The starting design was an antibody Fv modelled against a DUF5348 domain-containing protein from Bacillus. Residues are numbered sequentially along each chain.

Target: MKKEMKVEVTEDFSIYDHTGKVLLQEFREGEQYDVKLNDDTWEFICGETVAAEYDQFGKLTVHDCFKVIQ

Starting design: VH: QVQLQQSDAELVKPGASVKISCKASGYAFTDRQLHWVKQKPEQGLEWIGYIFARFDKTKYNEKFKGKATLTADKSSSTAYMQLNSLTSEDSAVYFCKMFSLRYWGQGTTLTVSS VL: DIVMTQSQKFMSTSLGNRVSVTCKASQNVDIYVAWFQQKPGQSPKTLIYSASKRASGVPDRFTGSGSGTDFTLTINNVQSEDLAEYFCQQGDDLPWTFGGGTKLEIK

Folding the sequences together gives this model.
């Protein structure tokens, strides 16, 4: 199970709050981030969103609009 | 704490449509995939598809394309599955579940009978 | 689609015994198999993930084993509350497919 990785944003997108009306963060294609595994949630948090996570099978799932790079 | 609360059981006629709801609480609803699973007695479980509300993205098991339509209301943290052109083969218990957090809804029983 | 086969649909045992539920994948799914317990009238409950890792709160008498195509859920010292149906599911490739289930009865 990887503990750290670098991810790249593959398309522009925005994160809004629970109401869908308040902008919390913008991501632009090509931006890169170093992310660390949260051992309690199995998530790789990237600012206001999750870039990747380990699923119930222990398999890494990279969320839409992110890709793993070295 | 995470909860997935599904709508009540439905009894419907063949040819009708039904919309099953799954209300989420205790997590960031839009930032997680929400999956739907069908369970028929004696025939086991089938994955229907998921919705990722942040991107308005859906993915379907090819078997359920045209049968199921997945939607979400972000403001109420509620996912919906509409099933169209119902037949007795659609009689089942339908579960919503969170992919990464291992939570299941309580199930919604659909009975299609003439 | 990856077919998950549970060849035994019903199993009967006595309290305190050891039972093994098997699941065979139609192709290599590595360790990406989960096992679920479902009691009558309830939602499924995850017992095992990554083929062999117990989910939180699951008793030590439940163990999982296998990789590739052959997977086993073993229940040691069977208790009355273990009366349930048990399903495997592969998570290696979409669609995520389930085994047909094994009903455990306690005699």
């Amino acid at each position: 199970m990887k503990k750290e990785m670098k991810v790249e944003v593959t398309e522009d997108f925005s994160i809004y709050d629970h109401t869908g009306k308040v902008l919390l963060q913008e991501f632009r294609e090509g931006e890169q981030y170093d992310v660390k595994l949260n051992d309690d949630t199995w998530e790789f948090i990237c600012g206001e969103t999750v870039a990747a996570e380990y699923d119930q099978f222990g398999k890494l799932t990279v969320h839409d609009c992110f890709k793993v790079i070295q | 704490q995470v909860q997935l609360q599904q709508s009540d059981a439905e009894l419907v006629k063949p040819g009708a449509s039904v919309k099953i709801s799954c209300k989420a609480s205790g997590y960031a609803f839009t930032d997680r995939q929400l999956h739907w699973v069908k369970q028929k007695p004696e025939q086991g479980l089938e994955w229907i598809g998921y919705i990722f509300a942040r991107f308005d993205k859906t993915k379907y098991n090819e078997k359920f394309k045209g049968k199921a339509t997945l939607t979400a209301d972000k403001s109420s943290s509620t996912a919906y599955m509409q099933l169209n052109s119902l037949t007795s083969e659609d009689s089942a218990v339908y579960f919503c579940k969170m992919f990464s957090l291992r939570y299941w809804g309580q199930g919604t029983t659909l009975t299609v009978s003439s | 689609d990856i077919v998950m086969t549970q060849s035994q649909k019903f199993m009967s045992t006595s309290l305190g015994n050891r039972v093994s539920v098997t699941c065979k994948a139609s192709q290599n799914v590595d360790i990406y198999v989960a096992w679920f317990q479902q009691k009558p009238g309830q939602s499924p409950k995850t017992l095992i993930y990554s083929a062999s890792k117990r989910a939180s709160g699951v008793p030590d008498r439940f163990t999982g084993s296998g990789s590739g195509t052959d997977f086993t859920l073993t229940i040691n010292n069977v208790q009355s509350e273990d009366l349930a149906e048990y399903f495997c599911q592969q998570g290696d490739d979409l669609p995520w497919t389930f085994g047909g289930g094994t009903k455990l009865e306690i005699k």

The light chain surrounded the target's Phe57 with Tyr32, Ala34, Tyr49, Gln89 and Trp96, while light Asp92 formed a salt bridge with target Lys59. The heavy chain covered an acidic surface, pairing its Arg32 with target Glu43 and its Lys57 with target Asp64. All structures and outcomes here are computed predictions, and real binding may differ.

## Trial 1: heavy L101K

Heavy Leu101, in CDR-H3, had no lasting contact with the target. L101K yielded a binder predicted to grip about as firmly as the start, and was set aside. The lysine reached target Thr41 but formed no salt bridge, which may explain the tie.

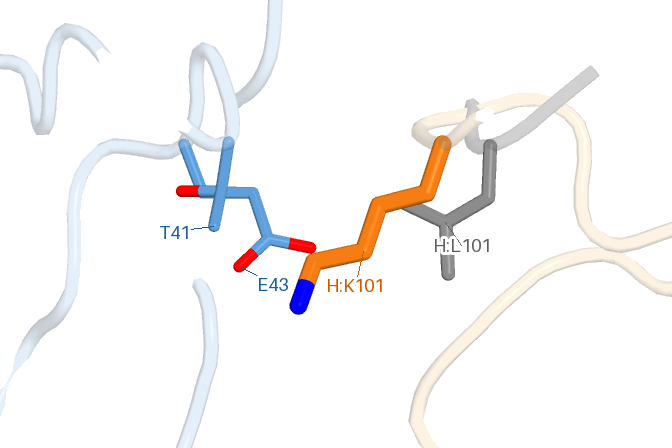
Heavy L101K near target Thr41 and Glu43, with the old side chain gray, the new one orange and target residues blue. The close-ups each come from a single predicted structure, whose polar contacts are dashed; the text follows the consensus of the predictions, so the two can differ.

## Trial 2: heavy Q33Y, F55M and F99N

Heavy Gln33 made no consistent contact, Phe55 lay against target Phe13, Asp64 and Cys65, and Phe99 against target Asp55 and Thr61. The variant was predicted to gain affinity and became the running best.

Tyr33 now rested on target Thr61 and His63. Asn99 met target Glu53 and Asp55 and made a backbone hydrogen bond with Gln56, while Met55 only grazed the surface. Added aromatic contact and a polar residue beside the acids plausibly helped, though the three effects could not be separated.

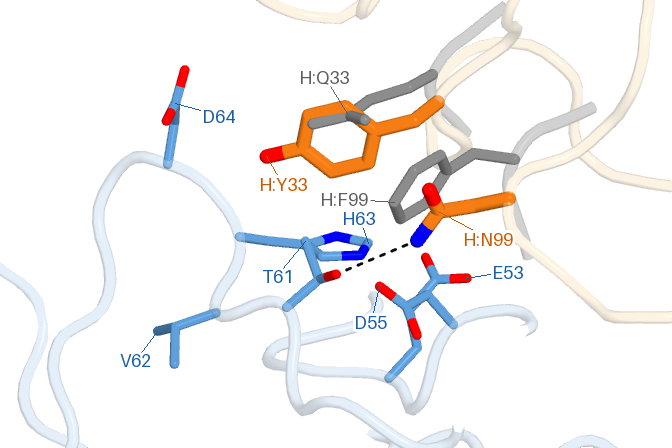
Heavy F99N and Q33Y with target Glu53, Asp55, Thr61 and His63.

## Trial 3: heavy L101K and light V33L

Heavy Leu101 now touched target Trp42 and Gln56, and light Val33 brushed target Phe57. Against the running best, the pair won on predicted binding and was kept.

Both new side chains made only faint contact, but heavy Arg32 traded its salt bridge with target Glu43 for bridges with Asp40 and Glu53. Since L101K alone had tied earlier, the gain may have depended on V33L or the changed surroundings.

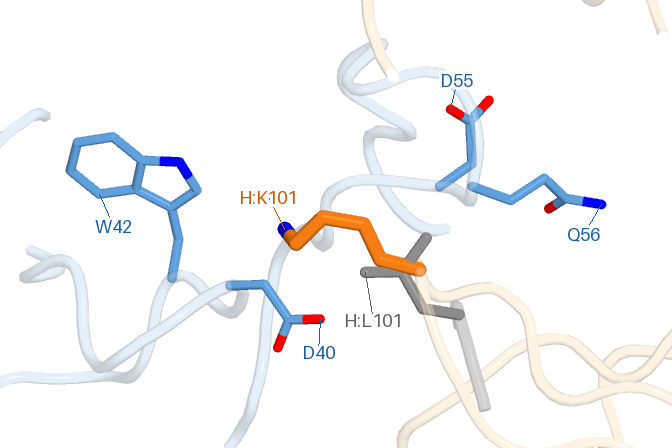
Heavy L101K with target Asp40, Trp42, Asp55 and Gln56.

## Trial 4: heavy R32H

Heavy Arg32, in CDR-H1, bridged target Asp40 and Glu53. With R32H, predicted binding stayed about level, and the arginine was retained. Histidine hydrogen-bonded to target Glu43 instead, and new hydrogen bonds elsewhere, to target Thr49 and Gln56, may have offset the lost charge pairs.

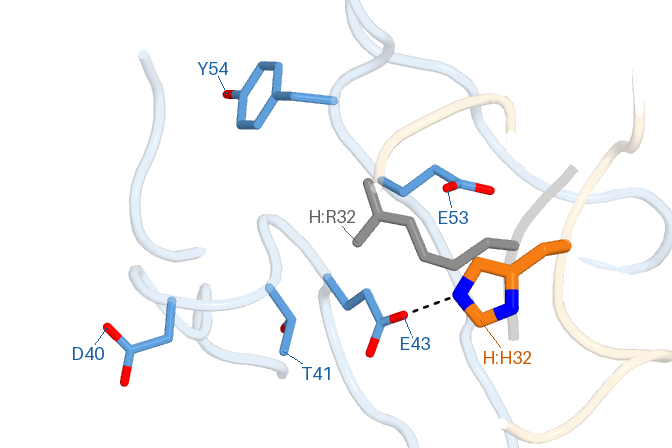
Heavy R32H with target Asp40, Glu43 and Glu53.

## Trial 5: heavy Y33S, light Y49E and S50L

Heavy Tyr33 covered target Thr61 and His63, and its backbone bonded to Glu53. Light Tyr49 leaned on target Phe57, whose backbone was hydrogen-bonded by light Ser50. The mutations yielded a binder expected to grip far less firmly, and were discarded.

The model could not place this variant reliably. Removing aromatic rings from two sites and adding a charge beside target Phe57 were all plausible causes.

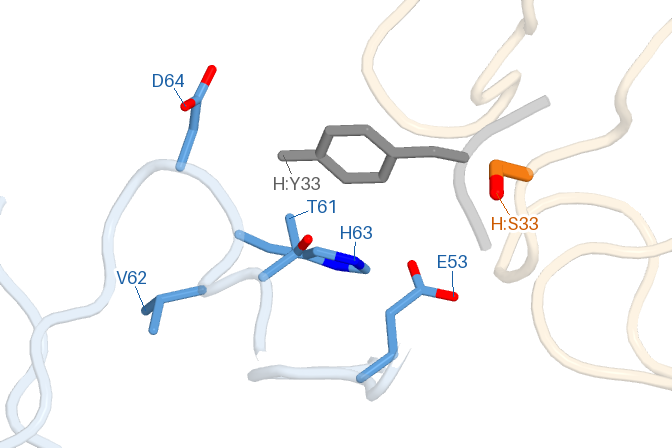
Heavy Y33S with target Glu53, Thr61 and His63.

## Trial 6: heavy Y33N and K57D

Alongside heavy Tyr33 and its hold on target Thr61 and His63, this trial changed heavy Lys57, which by now only skimmed target Asp64. The variant lost much of its predicted affinity and was dropped. Again the binding position was uncertain. Asparagine offers less surface than tyrosine, and the new aspartate may have repelled target Asp64.

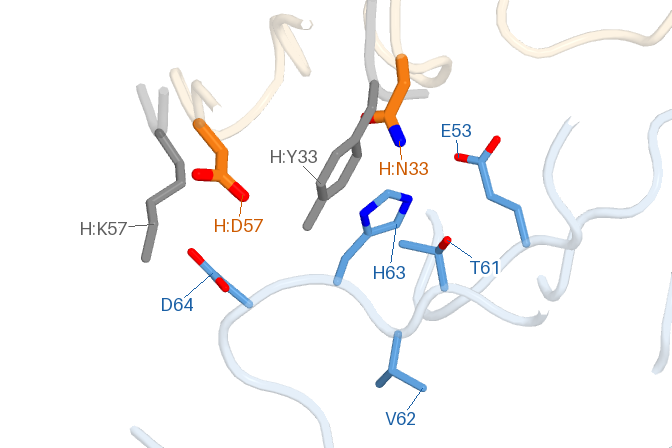
Heavy Y33N and K57D with target Thr61, His63 and Asp64.

## Trial 7: heavy Y33Q and N99L

Y33Q restored the original residue over target Thr61 and His63, while N99L replaced an asparagine that hydrogen-bonded to target Glu53 and Thr61. The pair lost to the running best on predicted binding.

Gln33 scarcely reached target Thr61. Leu99 occupied the asparagine's site, but its side chain cannot form hydrogen bonds, so either mutation could have contributed.

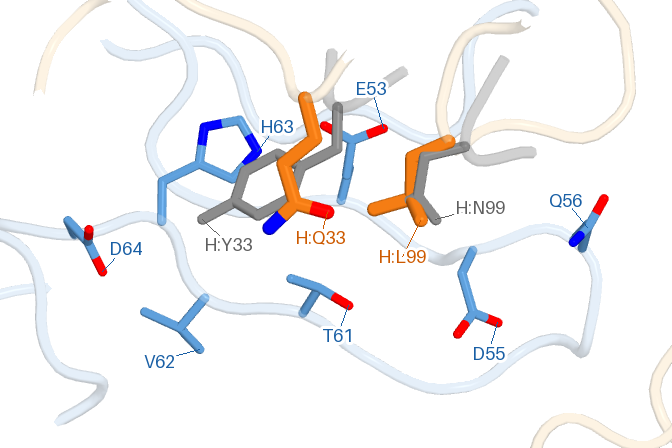
Heavy N99L and Y33Q with target Glu53, Asp55, Thr61 and His63.

## Trial 8: heavy Y33N and light Y32F

Heavy Tyr33 lay over target Thr61 and His63, and light Tyr32 over target Phe57 and Lys59. Predicted binding dropped sharply, leaving the running best unchanged.

Light Phe32 preserved its contacts, whereas heavy Asn33 made only glancing ones. That pointed to the missing heavy-chain ring as the likelier cause, although the mutation was not isolated.

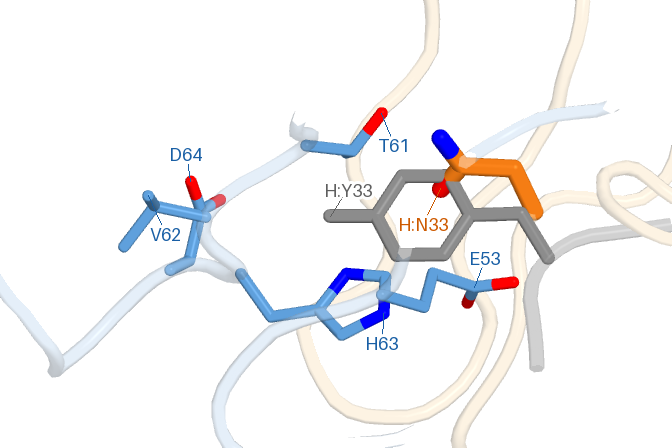
Heavy Y33N with target Glu53, Thr61 and His63.

## Trial 9: heavy R102F

Heavy Arg102, in CDR-H3, had no persistent partner on the target. R102F yielded a binder predicted to grip more firmly, and was carried forward.

The phenylalanine only brushed target Gln56, but heavy Asn99 regained its backbone bond with that residue and heavy Ser100 bonded to target Glu53. The ring may have helped indirectly by settling the loop.

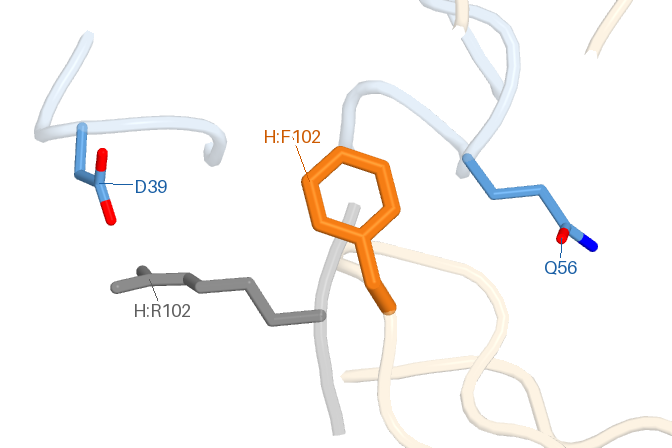
Heavy R102F with target Asp39 and Gln56.

## Trial 10: heavy K97H

Heavy Lys97 rested against target Gln56. The K97H variant was expected to lose affinity and was not kept. Histidine did hydrogen-bond to that glutamine, so the direct contacts did not explain the loss. Giving up a positive charge facing an acidic target may have mattered.

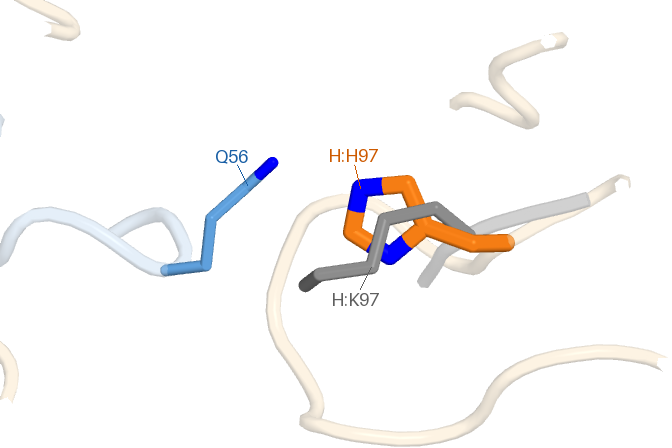
Heavy K97H with target Gln56.

## Trial 11: heavy N99L

Heavy Asn99 hydrogen-bonded to target Glu53 and Thr61 and touched Asp55. Tested alone, N99L lost heavily to the running best on predicted binding.

Leucine kept the backbone bond to target Gln56 but lost the other hydrogen bonds, and heavy Arg32 also let go of target Glu53. This polar site apparently needed a hydrogen-bonding partner more than a hydrophobic filler.

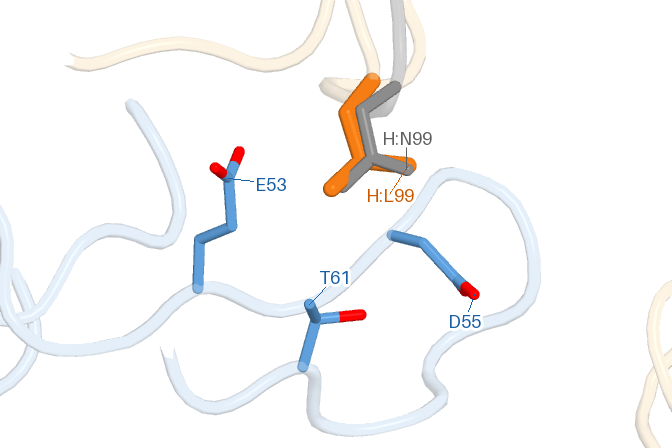
Heavy N99L with target Glu53, Asp55 and Thr61.

## Trial 12: heavy Y33D and light L33M

Heavy Tyr33 now also hydrogen-bonded to target Asp64, while light Leu33 lightly touched target Phe57. With both replaced, predicted binding fell and the variant was rejected.

Light Met33 behaved much like the leucine, but heavy Asp33 lost steady contact altogether. A short acid probably suited neither the span to target His63 nor the nearby Glu53 and Asp64.

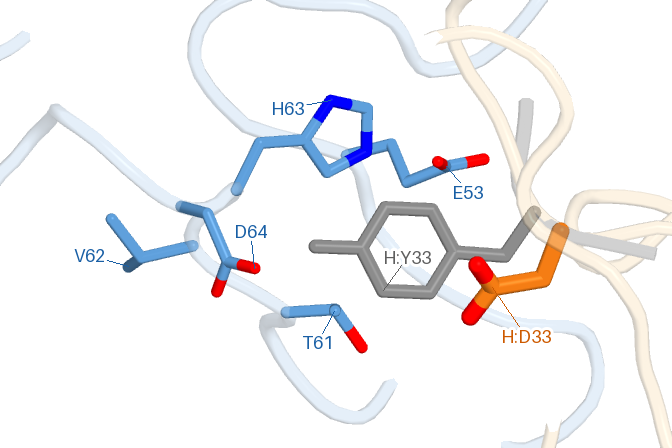
Heavy Y33D with target Glu53, Thr61, His63 and Asp64.

## Trial 13: heavy R54H and light Y49Q

Heavy Arg54, in CDR-H2, touched target Ile15 and bonded to the backbone of Val50. Light Tyr49, a framework residue, flanked target Phe57. The mutations yielded a much weaker predicted grip and were abandoned.

Heavy His54 still met target Ile15 but lost the backbone bond, and light Gln49 touched target Trp42 instead of Phe57. Either shorter reach or lost aromatic packing could have been responsible.

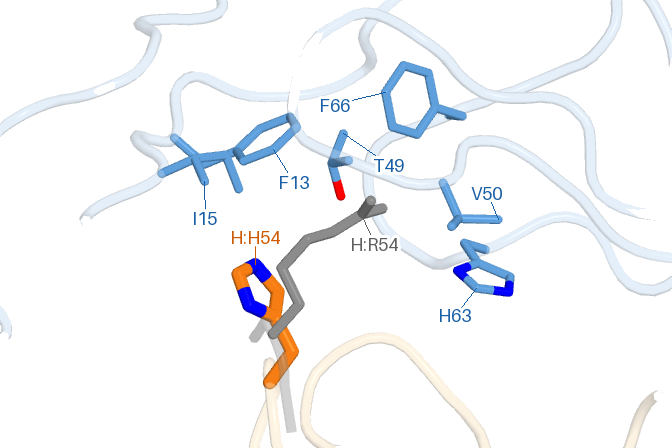
Heavy R54H with target Phe13, Ile15, Thr49 and Val50.

## Trial 14: heavy R54D and S100L

Heavy Arg54 spanned target Ile15 and Val50, and heavy Ser100 hydrogen-bonded to target Glu53. The variant was predicted to lose a great deal of affinity, so the running best stood.

Asp54 no longer engaged the target, and Leu100 lay against target Thr41 and Glu43 without the serine's bond. Reversing a charge and putting a greasy group beside an acid were both plausible costs.

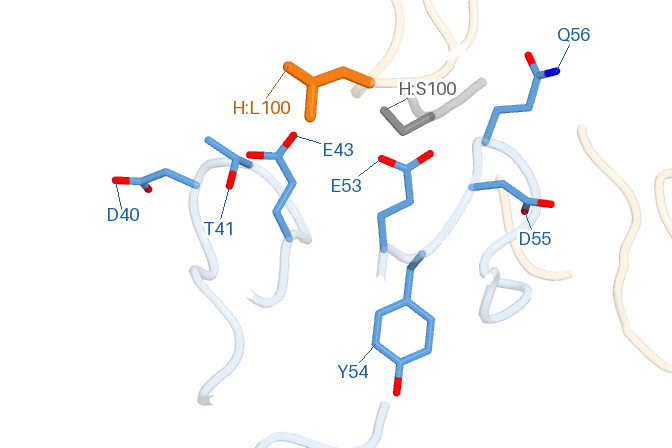
Heavy S100L with target Thr41, Glu43 and Glu53.

## Trial 15: heavy F52N

Heavy Phe52, in CDR-H2, sat against target His63. F52N beat the running best on predicted binding and replaced it.

The asparagine hydrogen-bonded to target Asp64, suggesting that an amide suited this spot better than a ring. The gain came even though heavy Arg32 lost its bridge to target Glu53 and heavy Asp31 sat close to the like-charged target Glu43.

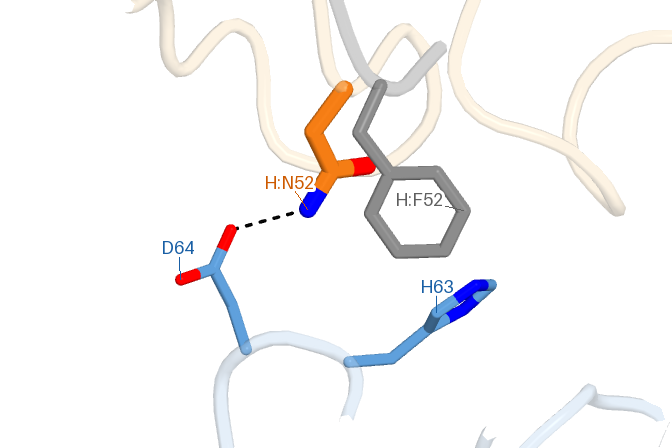
Heavy F52N with target His63 and Asp64.

## Trial 16: heavy A28T and D31N

Heavy Ala28 made no regular contact, while Asp31 touched target Val50 and faced Glu43. With these mutations, predicted binding rose, and both were kept.

Thr28 stayed clear of the target. Asn31 retained the contact with target Val50 and hydrogen-bonded to Glu43. Turning repulsion into a hydrogen bond was the likelier explanation, though D31N was never tried alone.

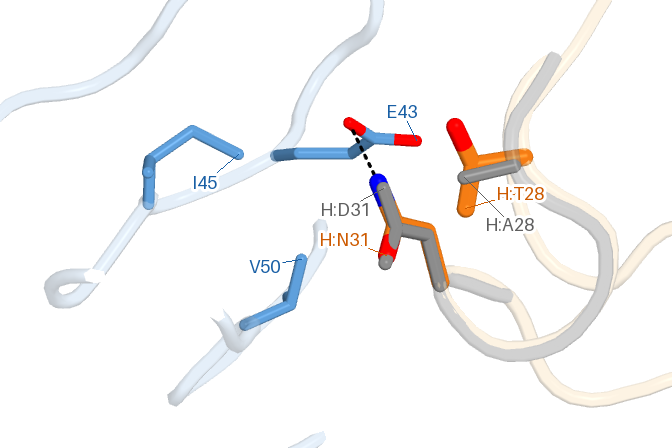
Heavy D31N and A28T with target Glu43, Ile45 and Val50.

## The resulting design

Trial 16 gave the best design overall, with a confidently modelled interface and much stronger predicted binding than the start. It carried heavy A28T, D31N, Q33Y, F52N, F55M, F99N, L101K and R102F, plus light V33L.

Final design: VH: QVQLQQSDAELVKPGASVKISCKASGYTFTNRYLHWVKQKPEQGLEWIGYINARMDKTKYNEKFKGKATLTADKSSSTAYMQLNSLTSEDSAVYFCKMNSKFYWGQGTTLTVSS VL: DIVMTQSQKFMSTSLGNRVSVTCKASQNVDIYLAWFQQKPGQSPKTLIYSASKRASGVPDRFTGSGSGTDFTLTINNVQSEDLAEYFCQQGDDLPWTFGGGTKLEIK

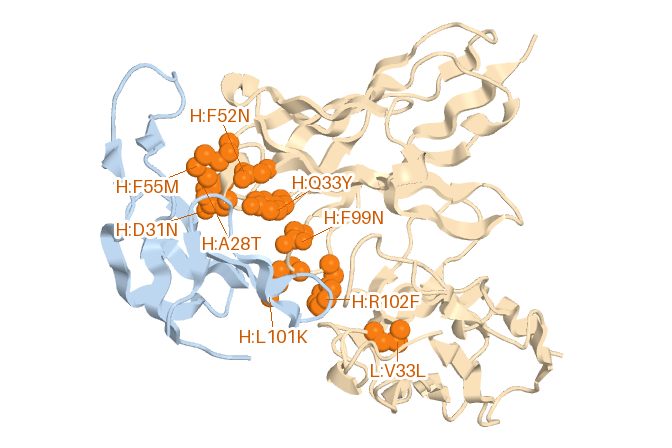
The final complex, with the target pale blue, the binder pale orange and side chains that differ from the start as orange spheres.

## What this target wants

The predictions favored keeping target Phe57 enclosed by the light chain, including Tyr32, Tyr49 and Trp96, with light Asp92 paired to target Lys59. They also favored tyrosine at heavy 33, covering target Thr61 and His63. Every variant that replaced it fared worse, although each carried other mutations too.

Along the acidic surface, the predictions favored neutral hydrogen-bond donors: asparagine at heavy 99 for target Glu53 and Thr61, at heavy 52 for Asp64, and probably at heavy 31 for Glu43. Heavy 97 preferred lysine to histidine, and heavy 102 phenylalanine to arginine, while heavy 32 accepted arginine or histidine. Heavy Arg54 and Ser100 looked worth keeping, on evidence from combined mutations only.

The predictions argued against adding acids near the target's own, replacing polar CDR-H3 contacts with leucine, and stripping the aromatic rings from heavy 33 or light 49.